User: How does this starting nanobody sit on its target, copper resistance protein C from Pseudomonadota?

Target: MAILALAVSINASAHAILTDSTPKPNGSVPAGHLALMLKYNSKIDQARSRLILIAPDKSETPLAITANTGKPNELDSAADLKPGAYTIRWQALALDGHITRGDLPFTVTAAP

Starting binder: EVQLVESGGGLVQAGGSLRLSCVASGITIGTRVMAWYRQPPGNERDWVATIRGSSTRYADSVKGRFTVSRDNAKNTLYLQMNSLEPEDTATYYCWDQKDNIWGQGTLVTVSS

Predicted structure:
């Protein structure tokens, strides 16, 4: 799987770039309690960043972000999910005030 | 090779207790997100409990009766099941979220 890593670092651009996640983009996870993690290339303001869960019926639910000062480039959350296609719409606030946005699509399946 | 191997299942009368073990090899369970699922006969595999670092979560049907824990020195995840009910009859599976690895399961039968 190719990850498009856009290394844009010229002249003080410090936008947070999503570098790893659980679930993976377009990945599959079993239904139940899902631990969520979004990891960025730079430190982020965990309290002012946002995660929105978009359910299969298109309803949107804000996800609580658990503070984790030991991992300052990471947003940690969790959700209890039934099978279906989901998206996390994320907004990461870098400590220098830049905001980056993206989507993390994934599928929840019945557990095997 | 990465494996999770459950043990400790068996036949128990309602009200009884069992402790399940899940021994990991090929990975170090450490602070990984690990979970227990169960599959009642003829039904889907359902989430039971999750441990994330030192934090635990439980399905409503088992809260107060089941406890998930781990012993990192033995690389082992546990499920202590107390006050067992016939509805707890299932094959119990351990799951590693990071690598999406399942054990082969251990059967628990609770007789009335």
């Amino acid at each position: 799987m190719a990850i498009l890593a856009l290394a844009v670092s010229i002249n003080a651009s410090a936008h947070a770039i999503l570098t790893d996640s659980t679930p993976k983009p377009n990945g599959s996870v079993p239904a139940g309690h899902l631990a969520l993690m979004l990891k960025y290339n730079s430190k982020i303001d965990q309290a002012r960043s946002r995660l929105i869960l978009i359910a299969p019926d298109k309803s949107e639910t804000p996800l609580a972000i658990t503070a984790n000062t030991g991992k300052p480039n990471e947003l940690d959350s969790a959700a209890d999910l039934k099978p279906g296609a989901y998206t996390i719409r994320w907004q990461a606030l870098a400590l220098d005030g830049h905001i980056t946005r993206g989507d993390l699509p994934f599928t929840v399946t019945a557990a095997p | 090779e990465v494996q999770l191997v459950e043990s400790g299942g068996g036949l128990v009368q309602a009200g009884g207790s069992l402790r399940l073990s899940c021994v990991a090899s090929g990975i170090t369970i450490g602070t990984r997100v690990m979970a227990w699922y169960r599959q009642p006969p003829g039904n889907e595999r359902d989430w039971v409990a999750t441990i994330r670092g030192s934090s635990t979560r439980y399905a409503d049907s088992v809260k107060g009766r089941f406890t998930v824990s781990r012993d990192n020195a033995k690389n082992t995840l546990y499920l202590q099941m107390n006050s067992l009910e016939p509805e707890d009859t299932a094959t119990y599976y351990c799951w590693d979220q990071k690598d999406n690895i399942w054990g082969q399961g251990t059967l628990v039968t609770v007789s009335s």

Expert: It lies along a target strand and nearby loops. Numbering each chain sequentially, the binder's framework residues Tyr37, Arg45 and Trp102 gather around target Pro30, Ala111 and Pro112, joined by Trp95 of CDR3. Binder Trp47, Thr50 and Arg57 meet target His33, while binder Val33, Arg52 and Gln97 surround target Ala35. All structures and binding effects here come from computation, not measurement.

User: Do Thr50Phe and Arg57Gln, both in CDR2, cost us any binding?

Expert: Yes, predicted binding falls sharply. Both original residues rest against target His33, and the candidate has no reliable placement. Phenylalanine may crowd that histidine, but either edit could be responsible.

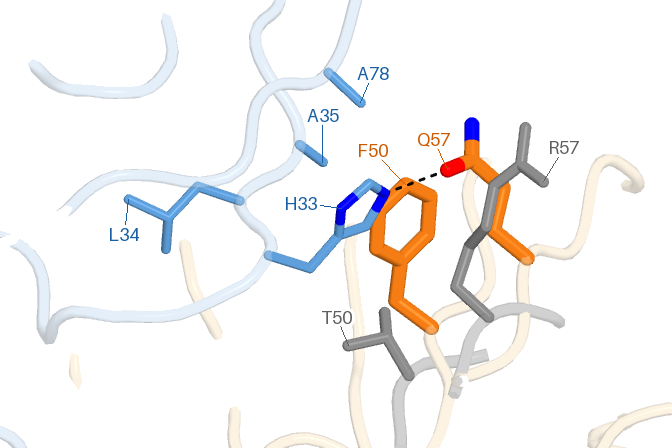
Thr50Phe and Arg57Gln, with old side chains gray, new ones orange, and target His33, Leu34 and Ala35 blue. These views use one predicted model apiece and draw its polar contacts as dashes; the discussion ignores those that don't recur across predictions.

User: If the binder carried Arg52Val in CDR2 and Asn100Val in CDR3, would binding get stronger?

Expert: No, it is predicted to stay about the same. Arg52 gives up a salt bridge to target Asp76 and hydrogen bonds to the target backbone, leaving valine just grazing target His33. Position 100 loses only a faint contact. Binder Thr50 gains a hydrogen bond to the His33 backbone, which may compensate.

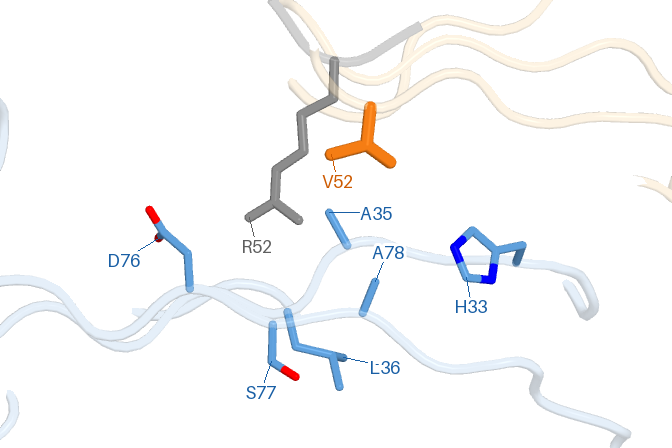
Arg52Val with target His33, Ala35, Leu36, Asp76 and Ser77.

User: Would Asp99Tyr in CDR3 disrupt binding?

Expert: No, modelled binding looks undisturbed. Neither side chain keeps a lasting contact with the target. The starting design remains the running best.

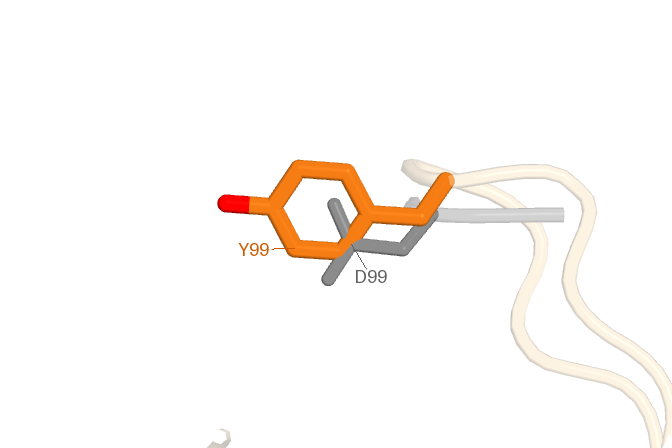
Asp99Tyr, with no target residue near enough to draw.

User: Is there a cost to Arg52Ile with Gln97Phe?

Expert: Yes, a large predicted one. Besides removing the arginine's contacts, this replaces a CDR3 glutamine that lies against target Thr22 and hydrogen-bonds to the Ala35 backbone. No dependable pose emerges, perhaps because a rigid ring fits poorly there.

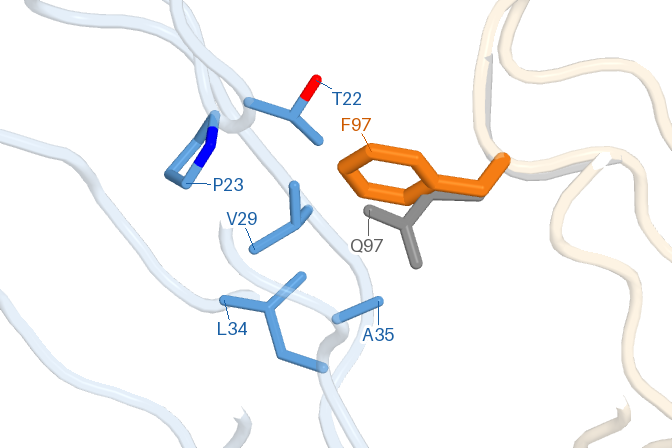
Gln97Phe, laid onto the earlier design's pose, with target Thr22, Leu34 and Ala35.

User: Would Thr50Lys with Arg52Tyr strengthen binding?

Expert: No, it is expected to weaken greatly. The original pair touches target His33, Ala35 and Asp76, whereas the candidate cannot be placed with confidence. A long, charged lysine may be hard to accommodate beside His33, though its effect is not isolated.

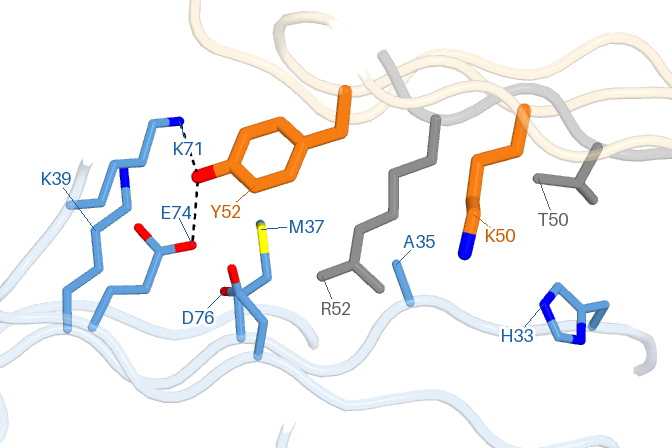
Arg52Tyr and Thr50Lys with target His33, Ala35, Met37 and Asp76.

User: Would Arg52Ile with Gln97Met disrupt binding?

Expert: No, it enhances predicted binding and becomes the running best. Ile52 sits against target Ala35, and Met97 covers Thr22 and Ala35 without glutamine's hydrogen bond. Binder Thr50 gains its bond to the target His33 backbone, while binder Arg45 stops packing against target Pro112.

The Arg52Ile and Gln97Phe candidate differs only at position 97, so methionine suits that site much better than phenylalanine, plausibly because it can flex.

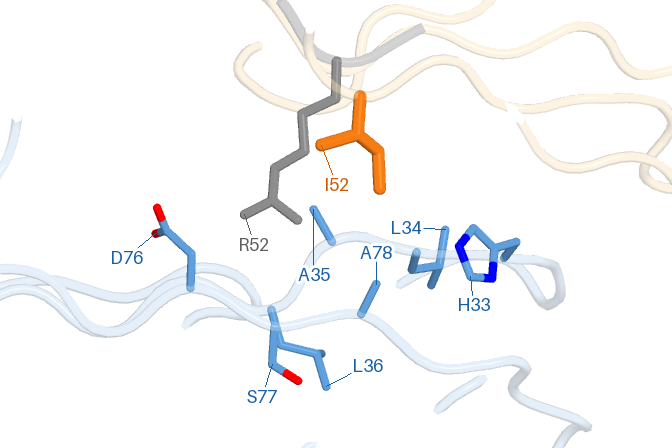
Arg52Ile with target Ala35, Leu36, Asp76 and Ser77.

User: Does adding Val33Ile in CDR1 cost anything?

Expert: Yes, computed binding drops steeply. Isoleucine keeps valine's contact with target Ala35 and also reaches Met37. The contacts do not explain the loss, although the extra bulk may strain the fit.

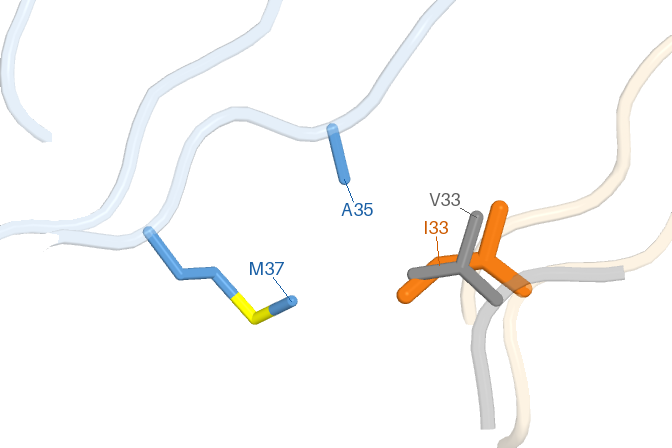
Val33Ile with target Ala35 and Met37.

User: With Val33Ser and Arg57His instead, would binding get stronger?

Expert: Yes, it is predicted to strengthen, and both edits join the running best. Arg57 by now has a salt bridge to target Asp80. Histidine gives that up but hydrogen-bonds to target His33 while still resting against it. The smaller Ser33 only brushes target Ala35. The new bond, reduced crowding or both could account for the gain.

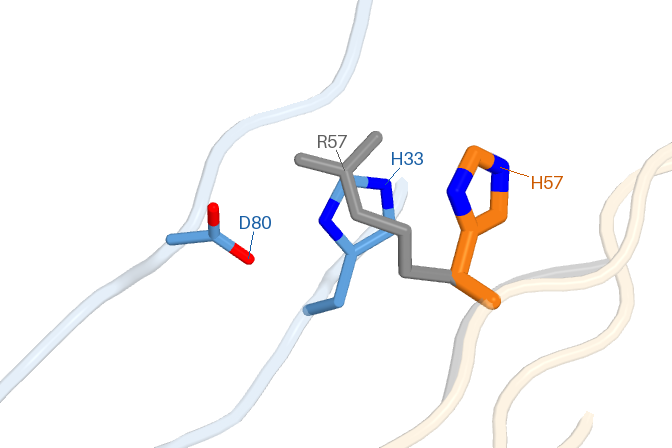
Arg57His with target His33 and Asp80.

User: Would Thr50Tyr with His57Tyr disrupt binding?

Expert: Yes, severely, according to the prediction. Both replaced residues hydrogen-bond to target His33, and the candidate finds no convincing pose. Two large rings may simply not fit around that histidine.

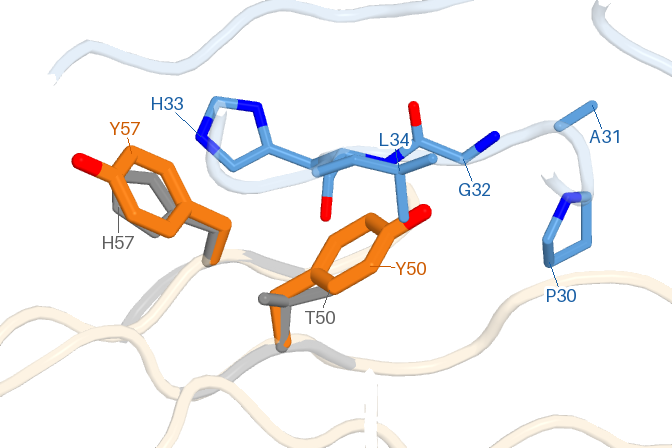
His57Tyr and Thr50Tyr, laid onto the earlier design's pose, with target Gly32, His33 and Leu34.

User: Do we lose anything with Met97Lys?

Expert: Yes, much of the predicted binding. Methionine nestles against target Thr22, Leu34 and Ala35, but with lysine the placement is uncertain. The two are similar in length, so the likely problem is burying a charge on a mostly nonpolar patch.

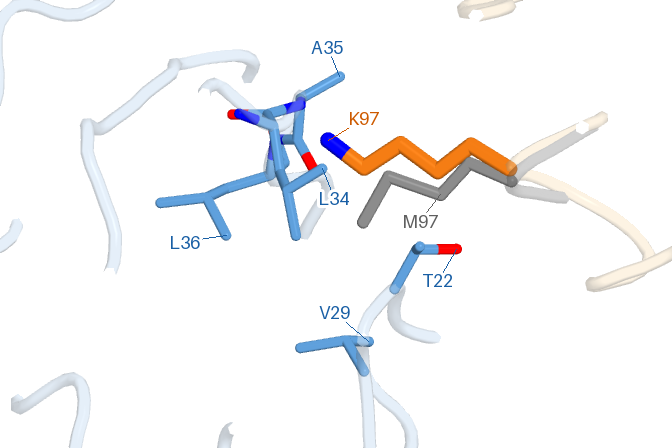
Met97Lys, laid onto the earlier design's pose, with target Thr22, Leu34 and Ala35.

User: Would Met97Gln, restoring the starting residue, make binding stronger?

Expert: Yes, modelled binding improves, making this the running best. Glutamine touches the same target residues as methionine and recovers the hydrogen bond to the Ala35 backbone. A neutral amide seems well suited to this strand. That suggests the earlier gain owes more to Ile52 than to Met97, although the surrounding binder residues now differ.

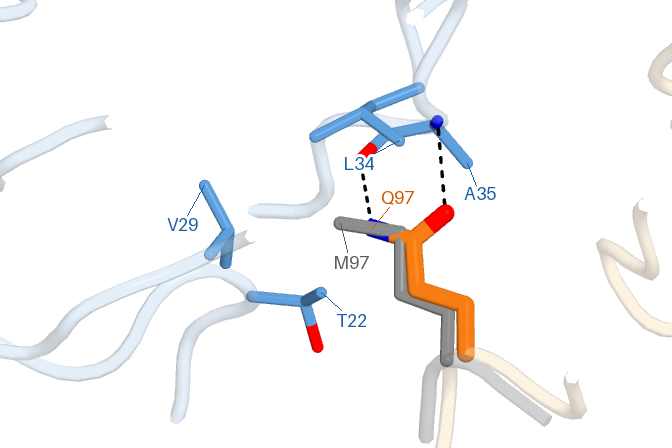
Met97Gln with target Thr22, Val29, Leu34 and Ala35.

User: Would Ser33Thr with Ile52Val disturb binding?

Expert: Yes, predicted binding weakens. Threonine presses more closely on target Ala35 than serine does, while valine, shorter than isoleucine, only skims target Ala35 and His33. Added bulk at binder position 33 or lost packing at 52 could be the cause.

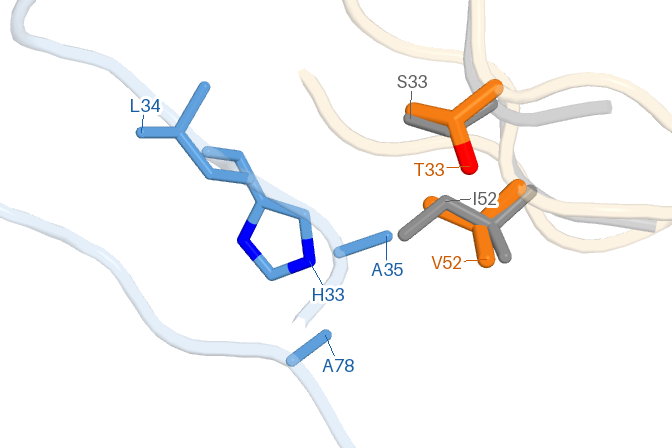
Ile52Val and Ser33Thr with target His33, Leu34 and Ala35.

User: Does Thr50Tyr with Ile52Thr cost us binding?

Expert: Yes, the computed loss is large. The edits replace the threonine bonded to the target His33 backbone and the isoleucine covering Ala35, leaving no trustworthy pose. Bulk at position 50 is again a suspect, but so is a smaller, polar residue at 52.

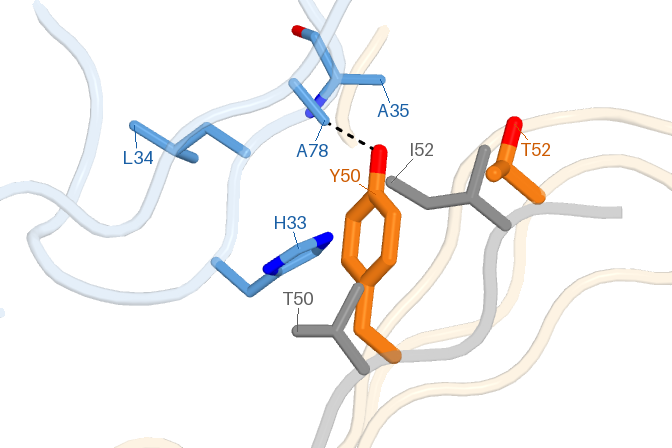
Thr50Tyr and Ile52Thr with target His33, Ala35 and Ala78.

User: If the binder carried His57Glu and Gln97Leu, would it bind more tightly?

Expert: No, it is expected to bind far more weakly. His57 and Gln97 hydrogen-bond to target His33 and Ala35, respectively. Leucine's side chain cannot form such a bond, and glutamate might be repelled by target Asp80, though the pose is too uncertain to tell.

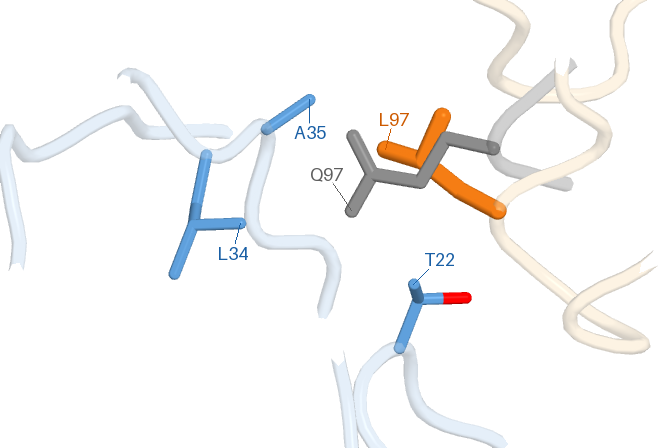
Gln97Leu with target Thr22, Leu34 and Ala35.

User: Would His57Leu with Trp95Met disrupt binding?

Expert: Yes, predicted binding suffers badly. Trp95 spreads across target Pro30 and Leu34, which a slimmer methionine may cover poorly, and leucine cannot reproduce the hydrogen bond to target His33. The candidate has no settled placement, and neither edit can be singled out.

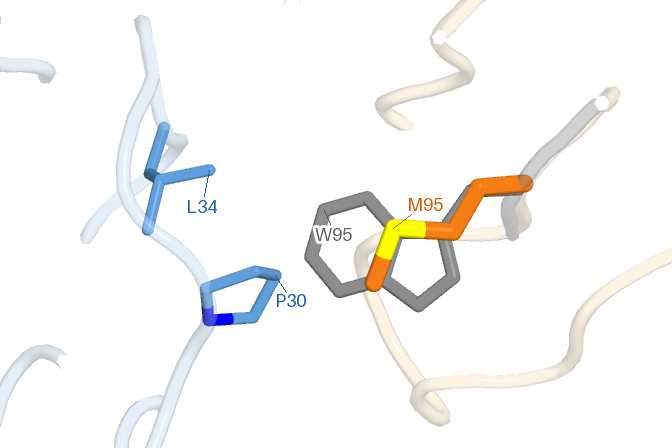
Trp95Met, laid onto the earlier design's pose, with target Pro30 and Leu34.

User: Is any binding lost with Ser33Arg and Thr50Ser?

Expert: Yes, a great deal in the prediction. Where serine only brushes target Ala35, arginine lies against Leu34 and Ala35 and hydrogen-bonds to the target His33 backbone. Ser50 keeps threonine's hydrogen bond but loses its packing against that histidine. Arginine's bulk and charge, or the missing methyl group, may outweigh the added contacts.

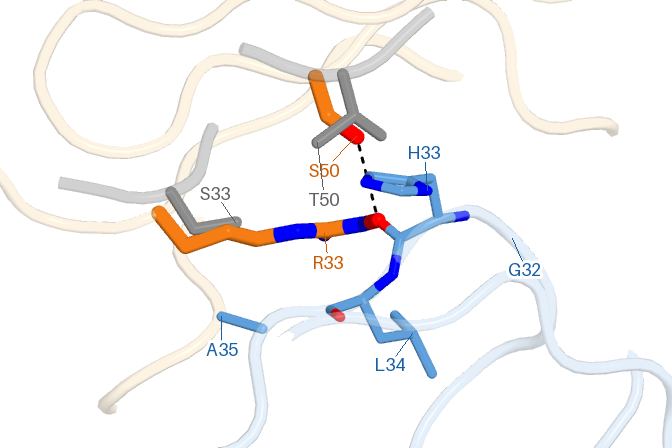
Ser33Arg and Thr50Ser with target Gly32, His33, Leu34 and Ala35.

User: Which design is best overall?

Expert: The one carrying Val33Ser, Arg52Ile and Arg57His, with Gln97 restored. It is predicted to bind far better than the start, and its interface is modelled with confidence.

Final binder: EVQLVESGGGLVQAGGSLRLSCVASGITIGTRSMAWYRQPPGNERDWVATIIGSSTHYADSVKGRFTVSRDNAKNTLYLQMNSLEPEDTATYYCWDQKDNIWGQGTLVTVSS

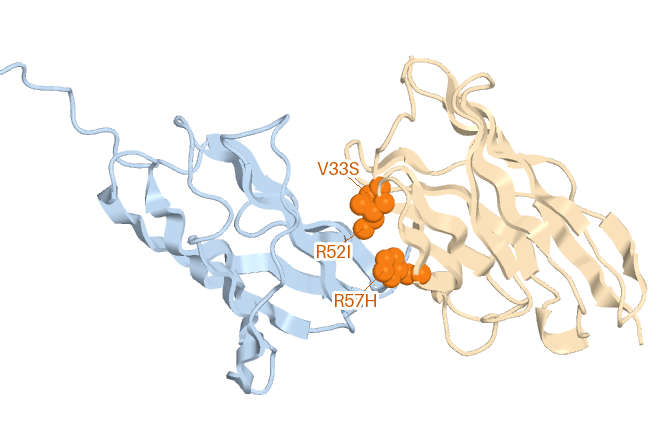
The whole final complex, with the target pale blue, the binder pale orange, and side chains that differ from the start as orange spheres.

User: What does this target want from a binder?

Expert: The predictions favor close, uncharged contacts along the target strand from His33 to Ala35. On the binder, that means compact Thr50 and hydrogen-bonding His57 against the target histidine, hydrophobic Ile52 over Ala35, and the Gln97 amide bonded to the strand's backbone. Binder position 33 appears to prefer something small, like serine.

Binder Tyr37, Arg45, Trp47, Trp95 and Trp102 supply the remaining, largely aromatic packing around target Pro30, Gly32 and Ala111. Of these only Trp95 is ever varied, so their preferences are less certain.

The predictions argue against phenylalanine or lysine at binder position 97, against extra bulk at 33 and, from paired edits only, against large residues at 50. They favor a snug fit with well-placed hydrogen bonds over simply adding contacts.